# Substitutions at the interface between an antibody Fv and a bacterial stress responsive protein

The target is a bacterial stress responsive protein.

Target sequence: MVLLKIRDDVSADGVDAVFAALARLEERIEGILSFSGGAYCSGEGLERGFTHGFCMTFTDAVARDAYLPHPEHEAVKAMVLEVLDGGLDGVVAFDYES

Starting Fv, with each chain numbered sequentially: VH: EVQLQQSGAELVKPGASVKLSCTASGFTFDGDSMHWVKQRPEQGLEWIGRILPPLGVAKYDPKFQGKATITADTSSNTAYLQLSSLTSEDTAVYYCARGEDFGYWGQGTTLTVSS VL: DIVLTQSQKFMSTSVGDRVSVTCKASQNVGNNLAWYQQKPGQSPKALIYSASYRYSGVPDRFTGSGSGTDFTLTISNVQSEDLAEYFCQQSNSLPFTFGGGTKLEIK

Backbone model:
């Protein structure tokens, strides 16, 4: 699970391009079971400045570990970093097994 | 199959500008980075810059700021390198490469700057 | 800029030998180091990404190792077609940079 602080000056088309690229990783990297993501939509106001998030499910921890250095993932990571507010301070990654 | 096809060799005069192209096939410009690399025999490989085509954002090595302009056309899957105010130092082979790991390389374009 | 140093510009070896090409980074690059092969008259070809992962189609005799600042490309059972120049490249920080190259000669 990943939370993102996307800058206010990024257009809706730019955000869509980032999420489309993330979604296509399922087709390009073996071991991804599912992808979902989008903008913060709760009225509770507990987002703490994070504007978007996504969740990616893998077949197992080995598949997740192979995903992280994968060349296709690195290209999409460059796109994500380009739109973040504060660089890596604009991302929280939280992985878990279920 | 992913392939990167670069434009043909160029012979140009000092002071001119040139625009080199790199067309991708076997994938679309929708989640990748495209890079340009300069090679001279005594200088080795030099990274010029990259573009993130879906975002239209280009970044450059400071040595190429003002010399190089990188653009992309996602509808034609083509990246471009424009070099301005050409000098003999710009004589080189120029490669395009796909991805942050440079997993795919074009065949190279020879640029000769000669009076 | 992160400087990558390949201390040996030329190496000579024989078919069947084991050879190691070294690359030293001026700053910690983690595992963000790749290796490329360039045969005479050809464009570079990707061998290793993320320090130790082989690209599809790269023979098992090519092995990448190391992390941080010290990296090695090892070629075991050298073949005549391994005659090439080998470059390391870092992708940890912009601008991306290349090593100066190591020319491997057979015989």
């Amino acid at each position: 699970m990943v939370l993102l602080k996307i800058r206010d000056d990024v257009s809706a088309d730019g955000v869509d391009a980032v999420f489309a690229a993330l979604a296509r990783l399922e087709e390009r990297i073996e071991g991804i079971l599912s992808f979902s993501g989008g903008a913060y939509c709760s009225g509770e106001g507990l987002e703490r400045g994070f504007t978007h998030g996504f969740c990616m499910t893998f077949t197992d921890a080995v598949a997740r570990d192979a995903y992280l250095p994968h060349p296709e993932h690195e290209a999409v990571k460059a796109m994500v970093l380009e739109v973040l507010d504060g660089g890596l301070d604009g991302v929280v990654a939280f992985d878990y097994e279920s | 199959e992913v392939q990167l096809q670069q434009s043909g060799a160029e012979l140009v005069k000092p002071g001119a500008s040139v625009k080199l192209s790199c067309t991708a096939s076997g994938f679309t410009f929708d989640g990748d980075s495209m890079h340009w690399v300069k090679q001279r025999p005594e200088q080795g490989l030099e990274w010029i810059g990259r573009i993130l085509p879906p975002l239209g954002v280009a970044k450059y090595d400071p040595k190429f700021q003002g010399k190089a302009t990188i653009t992309a056309d996602t509808s034609s899957n083509t990246a471009y390198l424009q070099l301005s105010s050409l000098t003999s130092e710009d004589t080189a082979v120029y490669y395009c490469a796909r991805g942050e790991d440079f997993g795919y390389w074009g065949q190279g374009t020879t640029l000769t700057v000669s009076s | 800029d992160i400087v990558l140093t390949q201390s040996q510009k030329f190496m000579s070896t024989s078919v069947g030998d084991r050879v190691s090409v070294t690359c030293k980074a001026s700053q910690n690059v983690g595992n963000n180091l790749a290796w490329y092969q360039q045969k005479p008259g050809q464009s570079p070809k990707a061998l290793i990404y993320s320090a130790s992962y082989r690209y599809s189609g790269v023979p098992d005799r090519f092995t990448g190792s190391g992390s941080g600042t010290d990296f090695t490309l090892t070629i075991s059972n050298v073949q005549s077609e391994d005659l090439a120049e080998y470059f390391c490249q870092q992708s940890n920080s912009l601008p991306f940079t290349f090593g100066g190259g190591t020319k491997l000669e057979i015989k």

All structures and outcomes below are computed predictions, and none has been tested experimentally.

## 1. VH E100S + VL Y53V

VH E100S + VL Y53V is predicted to weaken binding relative to the starting design. VH E100, in CDR-H3, lies against target E74 and A78, while VL Y53, in CDR-L2, rests on the target's loop residue P69. The variant cannot be placed reliably on the target. Both replacements are shorter and may fail to reach these surfaces, so far as the old contacts suggest. The starting design is retained.

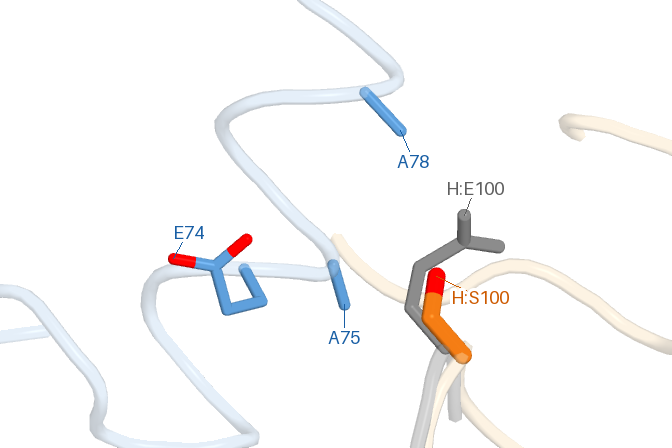
VH E100S beside target E74, A75 and A78, with the old side chain in gray, the new one in orange and target residues in blue. The close-ups each come from a single predicted structure, whose polar contacts are dashed; the text goes by what most predictions agree on, which may be fewer bonds.

## 2. VH L55D + V57T

In binding terms, the VH L55D + V57T variant is predicted to be impaired. In CDR-H2, L55 covers a largely nonpolar patch formed by target G14, M79, E82 and V83, and V57 also leans on E82. No dependable complex emerges for the variant. Aspartate would plausibly be costly here, giving up hydrophobic contact and bringing a negative charge near target E82. Neither substitution is kept.

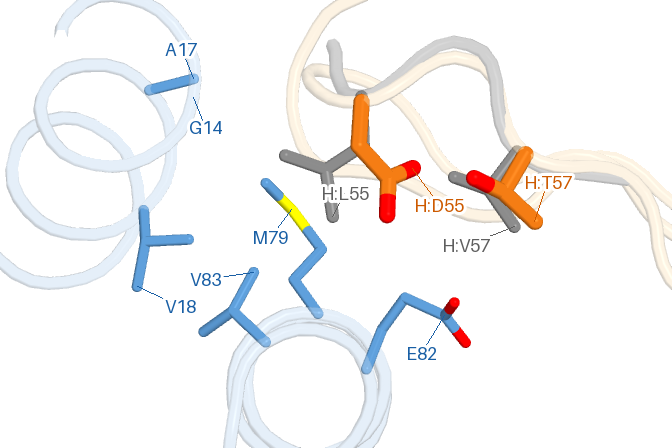
VH L55D + V57T laid onto the earlier design's pose, with target G14, M79, E82 and V83.

## 3. VH D30W + G31V

After VH D30W + G31V, predicted binding to the target is reduced. D30, in CDR-H1, forms salt bridges with target R24 and R28 and a backbone hydrogen bond to R24, while G31 only grazes the nearby helices. The variant's binding mode is uncertain. Exchanging a carboxylate for hydrophobic bulk probably suits this basic patch poorly, and the pair is discarded.

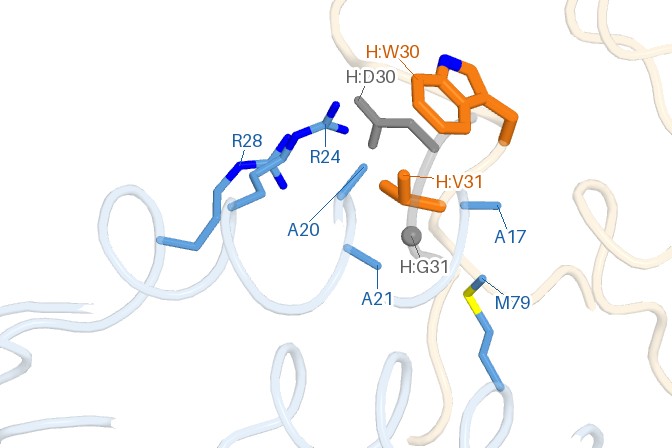
VH D30W + G31V near target A21, R24, R28 and M79.

## 4. VH D101E + VL Y49R

For VH D101E + VL Y49R, the prediction is worse binding. VH D101 in CDR-H3 and the framework residue VL Y49 both sit against target P71, and the variant has no well-defined position on the target. Aromatic rings stack well on proline, so a flexible, charged arginine may be a poor replacement for tyrosine, although the longer VH side chain could also contribute. The starting design stands.

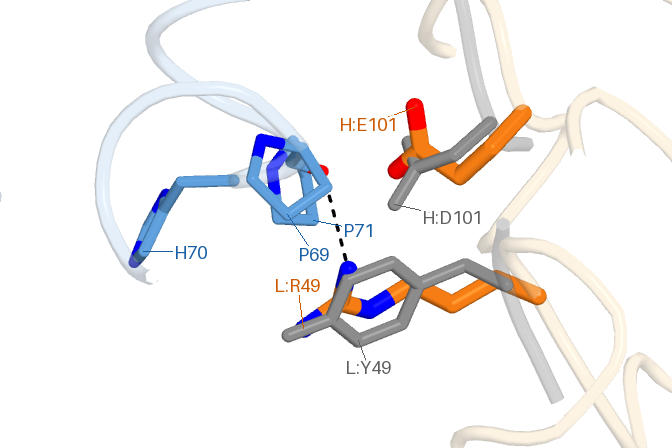
VH D101E + VL Y49R beside target P69, H70 and P71.

## 5. VH R98N + VL Y49V

Bearing VH R98N + VL Y49V, the binder is expected to bind less strongly. VH R98, at the base of CDR-H3, forms a salt bridge with target E72, though it also lies near the like-charged target R28. The variant's orientation is unresolved. Asparagine cannot supply the charge pair, and valine offers target P71 no ring, so either loss may matter. Both are set aside.

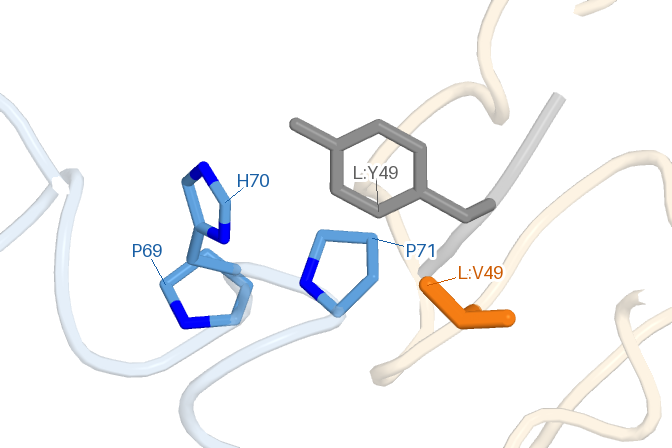
VL Y49V beside target P69, H70 and P71.

## 6. VH G99Q + D101S

VH G99Q + D101S is predicted to improve binding greatly. In CDR-H3, G99 makes no lasting contact, whereas Q99 lies against target P71 and hydrogen-bonds to E72. S101 only brushes P71, where aspartate sat more closely, and VH E100 loses its contact with target A78.

The gain may reflect both a neutral hydrogen-bond donor for target E72 and less negative charge near this acidic helix, but the two effects are not separated. The variant becomes the best design so far.

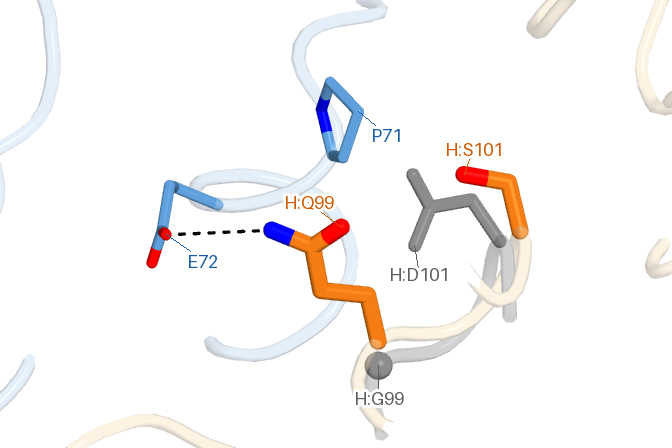
VH G99Q + D101S with target P71 and E72.

## 7. VH R98M + VL Y53V

The VH R98M + VL Y53V variant is predicted to be severely impaired in binding against this new reference, and no credible complex is obtained. Methionine keeps much of arginine's length but cannot form the salt bridge with target E72, while valine again removes the ring on target P69. Either could explain the decline, and the step 6 design is retained.

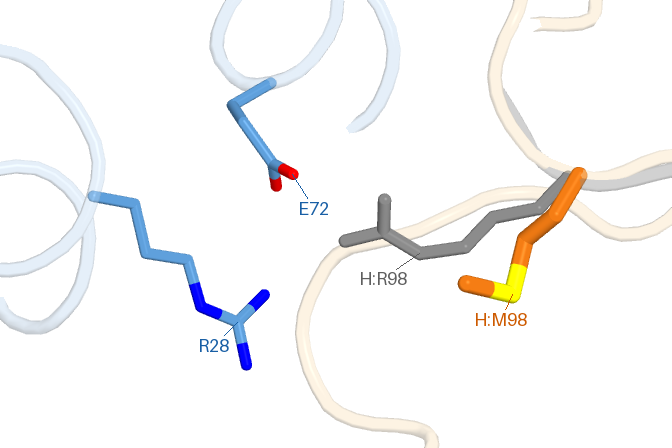
VH R98M with target R28 and E72.

## 8. VH R98E + VL Y49N

Predicted binding after VH R98E + VL Y49N is sharply reduced. The variant cannot be positioned with confidence. Glutamate at VH 98 might complement target R28, but it would face E72 with a like charge. Asparagine also removes the VL ring that now spans target P69 and P71. Neither is carried forward.

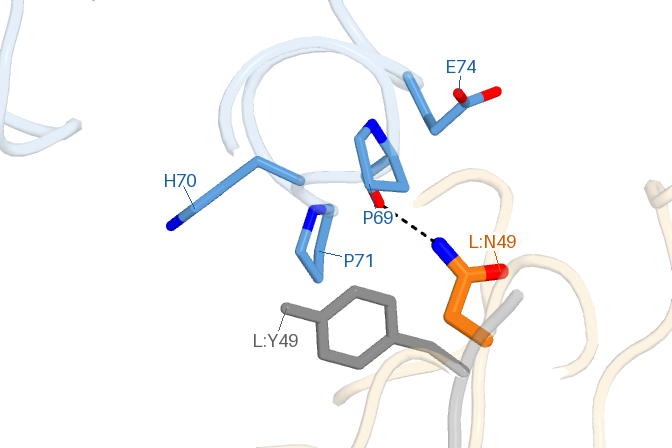
VL Y49N near target P69, H70, P71 and E74.

## 9. VH D32A + VL S91Y

For VH D32A + VL S91Y, the prediction is better binding. VH D32, in CDR-H1, pairs with target R28 but also lies close to the acidic E72; alanine gives up both interactions and just touches target A75. In CDR-L3, VL S91 has no persistent contact, and tyrosine lightly reaches target E74.

Relieving repulsion at E72 may outweigh the lost salt bridge, though the tyrosine could contribute too. Both substitutions enter the best design so far.

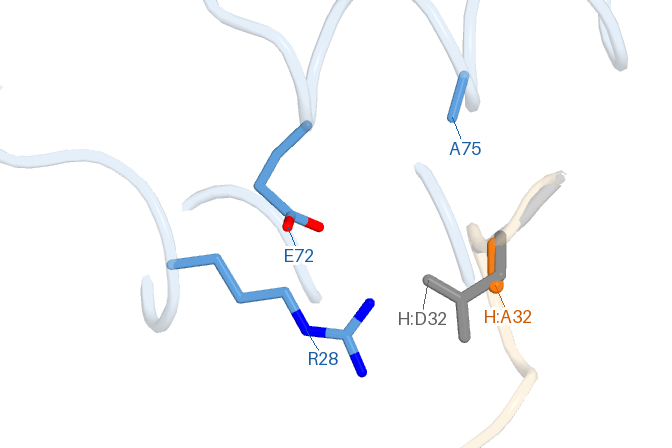
VH D32A with target R28, E72 and A75.

## 10. VH R98W + Q99Y

With VH R98W + Q99Y, the binder is expected to bind less strongly. Y99 preserves the hydrogen bond to target E72 and lies against both P71 and E72, and VH D30 gains a backbone hydrogen bond to target R24. W98, however, makes no sustained contact. Since position 99 keeps its interactions, the lost salt bridge from R98 to target E72 is the likelier cause. The step 9 design stands.

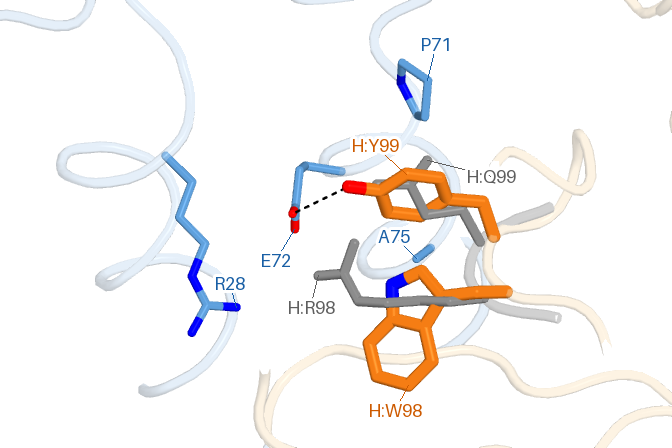
VH R98W + Q99Y with target R28, P71, E72 and A75.

## 11. VH P54I + VL Y49E

VH P54I + VL Y49E is predicted to weaken binding greatly, and the variant's placement is unreliable. VH P54 rests on target M79 and probably helps shape the CDR-H2 turn, which isoleucine might loosen. Glutamate at VL 49 would put a charge where an aromatic ring covers target P69 and P71. The pair is dropped.

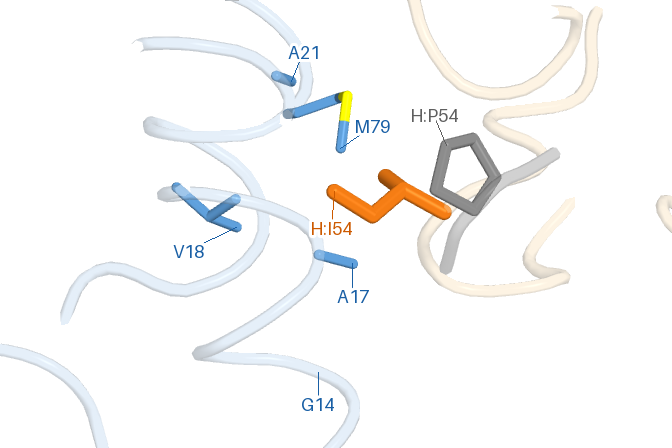
VH P54I laid onto the earlier design's pose, with target A17, A21 and M79.

## 12. VH L55G + E100P

In binding terms, the VH L55G + E100P variant is predicted to be heavily impaired. No clear binding mode remains. Glycine would leave the patch around target M79 and V83 uncovered, which, like step 2, suggests a need for nonpolar bulk. Proline replaces the side chain contacting target E74 and may also distort CDR-H3. Neither is adopted.

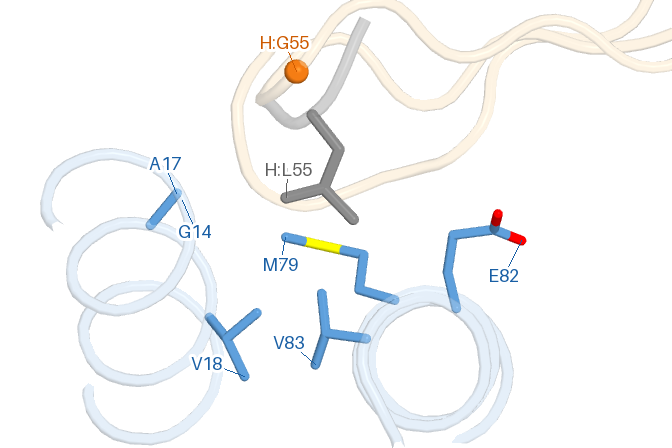
VH L55G laid onto the earlier design's pose, with target G14, M79, E82 and V83.

## 13. VH R50S + VL Y49W

After VH R50S + VL Y49W, predicted binding falls steeply, and the complex is poorly defined. VH R50, in CDR-H2, only skims target A78, so its contacts explain little. Tryptophan keeps an aromatic surface for target P69 and P71 but may be too large; alternatively, the arginine may support neighbouring loops. The step 9 design remains.

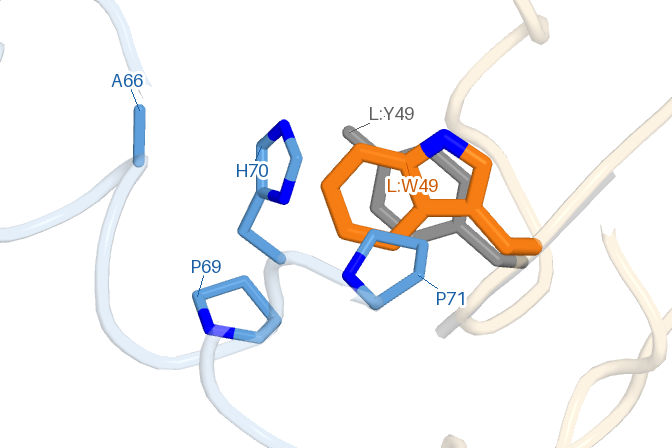
VL Y49W near target A66, P69, H70 and P71.

## 14. VH E100Y + VL Y91W

For VH E100Y + VL Y91W, the prediction is much worse binding. VH E100 lies against target E74, which VL Y91 also touches lightly. Enlarging both could crowd this spot, although the variant's pose is too uncertain to show it. Both substitutions are rejected.

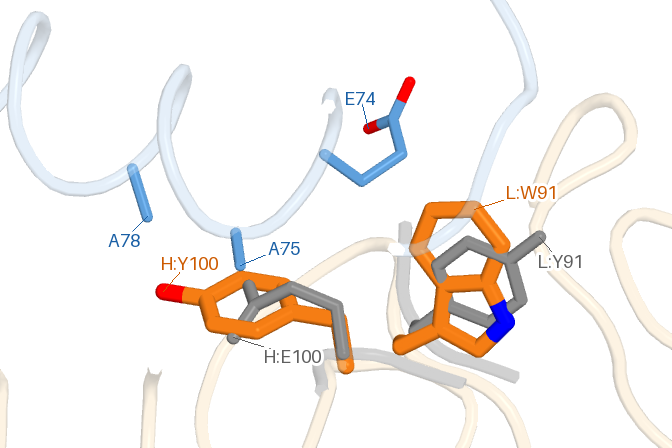
VH E100Y + VL Y91W with target E74, A75 and A78.

## 15. VH G31D + VL F96L

Bearing VH G31D + VL F96L, the binder is expected to bind less strongly. Unlike glycine, which makes only glancing contacts, VH D31 settles against target A21 and R24 and forms salt bridges with R24 and R28. VH D30 loses its own bridges to those arginines, so the charge pairing shifts along the loop. VH P54 gains contact with target A17, while VH E100 loses target E74.

VL 96, in CDR-L3, has no stable target contact with either side chain, so any effect there is probably indirect, perhaps through VH–VL packing. The pair is not kept.

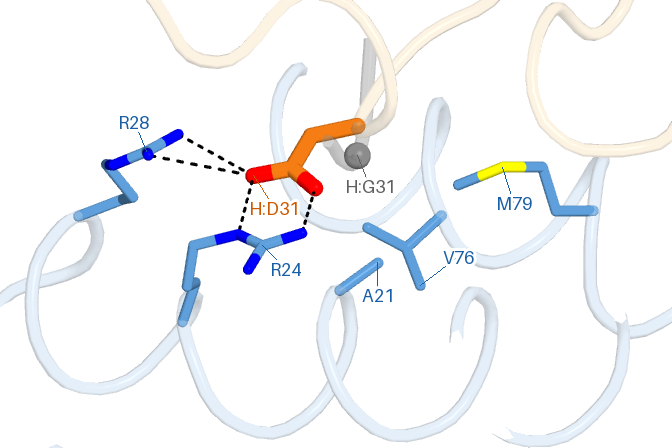
VH G31D with target A21, R24, R28, V76 and M79.

## 16. VH Q99L + VL Y49I

VH Q99L + VL Y49I is predicted to weaken binding substantially, leaving no trustworthy pose. Leucine's side chain cannot hydrogen-bond to target E72, and isoleucine lacks tyrosine's flat face for target P69 and P71. Nonpolar character alone appears insufficient for this pair of positions, and the step 9 design is retained.

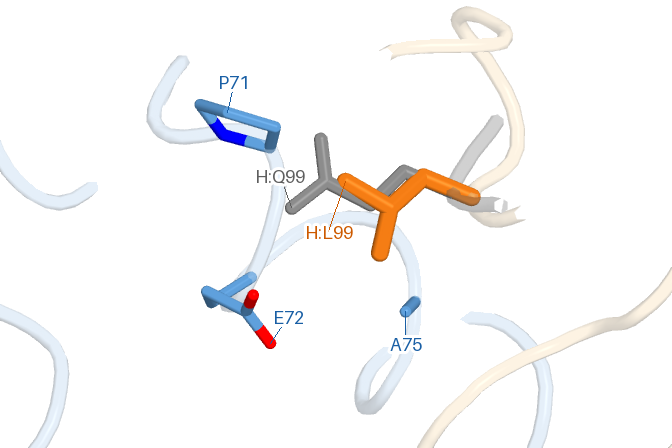
VH Q99L with target P71, E72 and A75.

## 17. VH G31D + G103D

In binding terms, the VH G31D + G103D variant is predicted to be improved. D31 again lies against target A21 and R24 and takes over the salt bridges to R24 and R28 from VH D30. In CDR-H3, G103 has no regular contact, whereas D103 sits near the like-charged target E72, which does not explain a gain.

Compared with step 15, this variant keeps VL F96 and the contact between VH E100 and target E74. G31D is thus compatible with improvement, but its own contribution is not isolated. This becomes the best design so far.

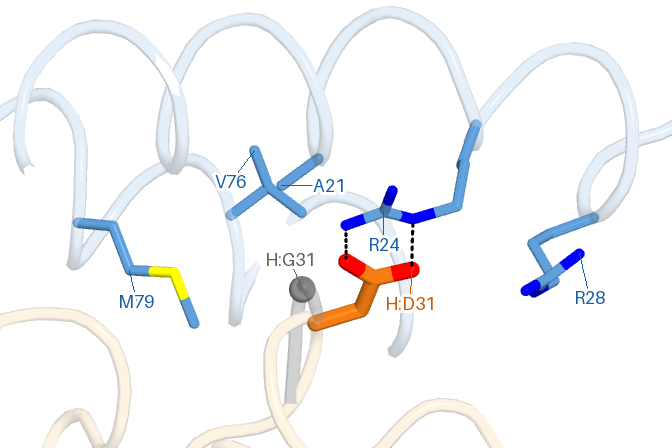
VH G31D with target A21, R24, R28, V76 and M79.

## 18. VH L52N + VL S50H

Predicted binding after VH L52N + VL S50H is reduced. In CDR-H2, L52 spans target A78, M79 and E82, whereas asparagine keeps only M79. In CDR-L2, H50 rests on target P69, which serine merely grazes. Elsewhere, VH V57 loses target E82, VH Q99 loses P71 and VL Y49 loses P69. The smaller, polar asparagine probably covers the helix less well, and histidine may displace VL Y49. Neither is kept.

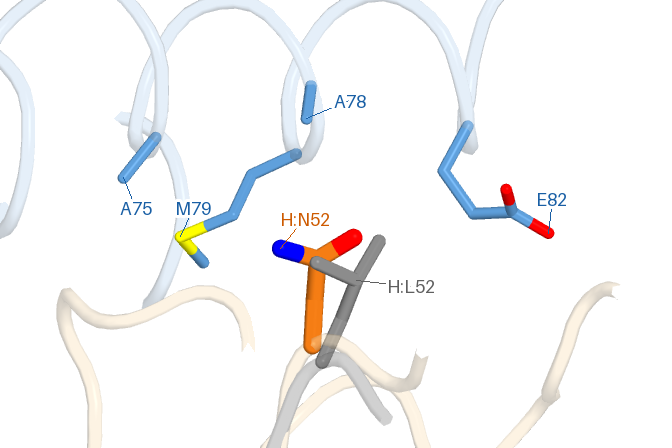
VH L52N with target A75, A78, M79 and E82.

## What the target favors in a binder

The best design overall comes from step 17 and carries VH G31D + D32A + G99Q + D101S + G103D and VL S91Y. It is predicted to bind far better than the starting design, with moderate confidence in the modelled interface.

Final design: VH: EVQLQQSGAELVKPGASVKLSCTASGFTFDDASMHWVKQRPEQGLEWIGRILPPLGVAKYDPKFQGKATITADTSSNTAYLQLSSLTSEDTAVYYCARQESFDYWGQGTTLTVSS VL: DIVLTQSQKFMSTSVGDRVSVTCKASQNVGNNLAWYQQKPGQSPKALIYSASYRYSGVPDRFTGSGSGTDFTLTISNVQSEDLAEYFCQQYNSLPFTFGGGTKLEIK

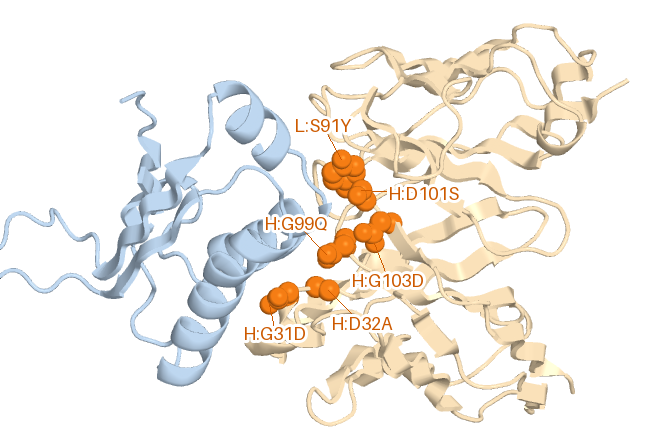
The final complex, with the target in pale blue, the binder in pale orange and side chains that differ from the start as orange spheres.

Because every substitution is tested in a pair, the preferences at individual positions are inferences. Over the target helix carrying A78, M79, E82 and V83, the predictions favor nonpolar side chains at VH L52, P54, L55 and V57, with VH K59 pairing with target E82. At target R24 and R28, they favor a CDR-H1 carboxylate, here VH D31, accompanied by a hydrogen bond from VH T28 to target R28.

At target E72, they favor a positive charge at VH 98 and a hydrogen-bond donor such as glutamine at VH 99. Small neutral residues at VH 32 and 101 accompany gains, although VH D103 shows that a nearby acid can be accommodated. Target P69 and P71 are covered by VL Y49, Y53 and Y55, and every variant replacing VL Y49 or Y53 fares worse, as does every variant replacing VH R98 or E100.

The predictions therefore argue against removing the salt bridge to target E72, trading away the tyrosines over its prolines, shrinking or polarizing the CDR-H2 leucines, and crowding target E74 with large rings.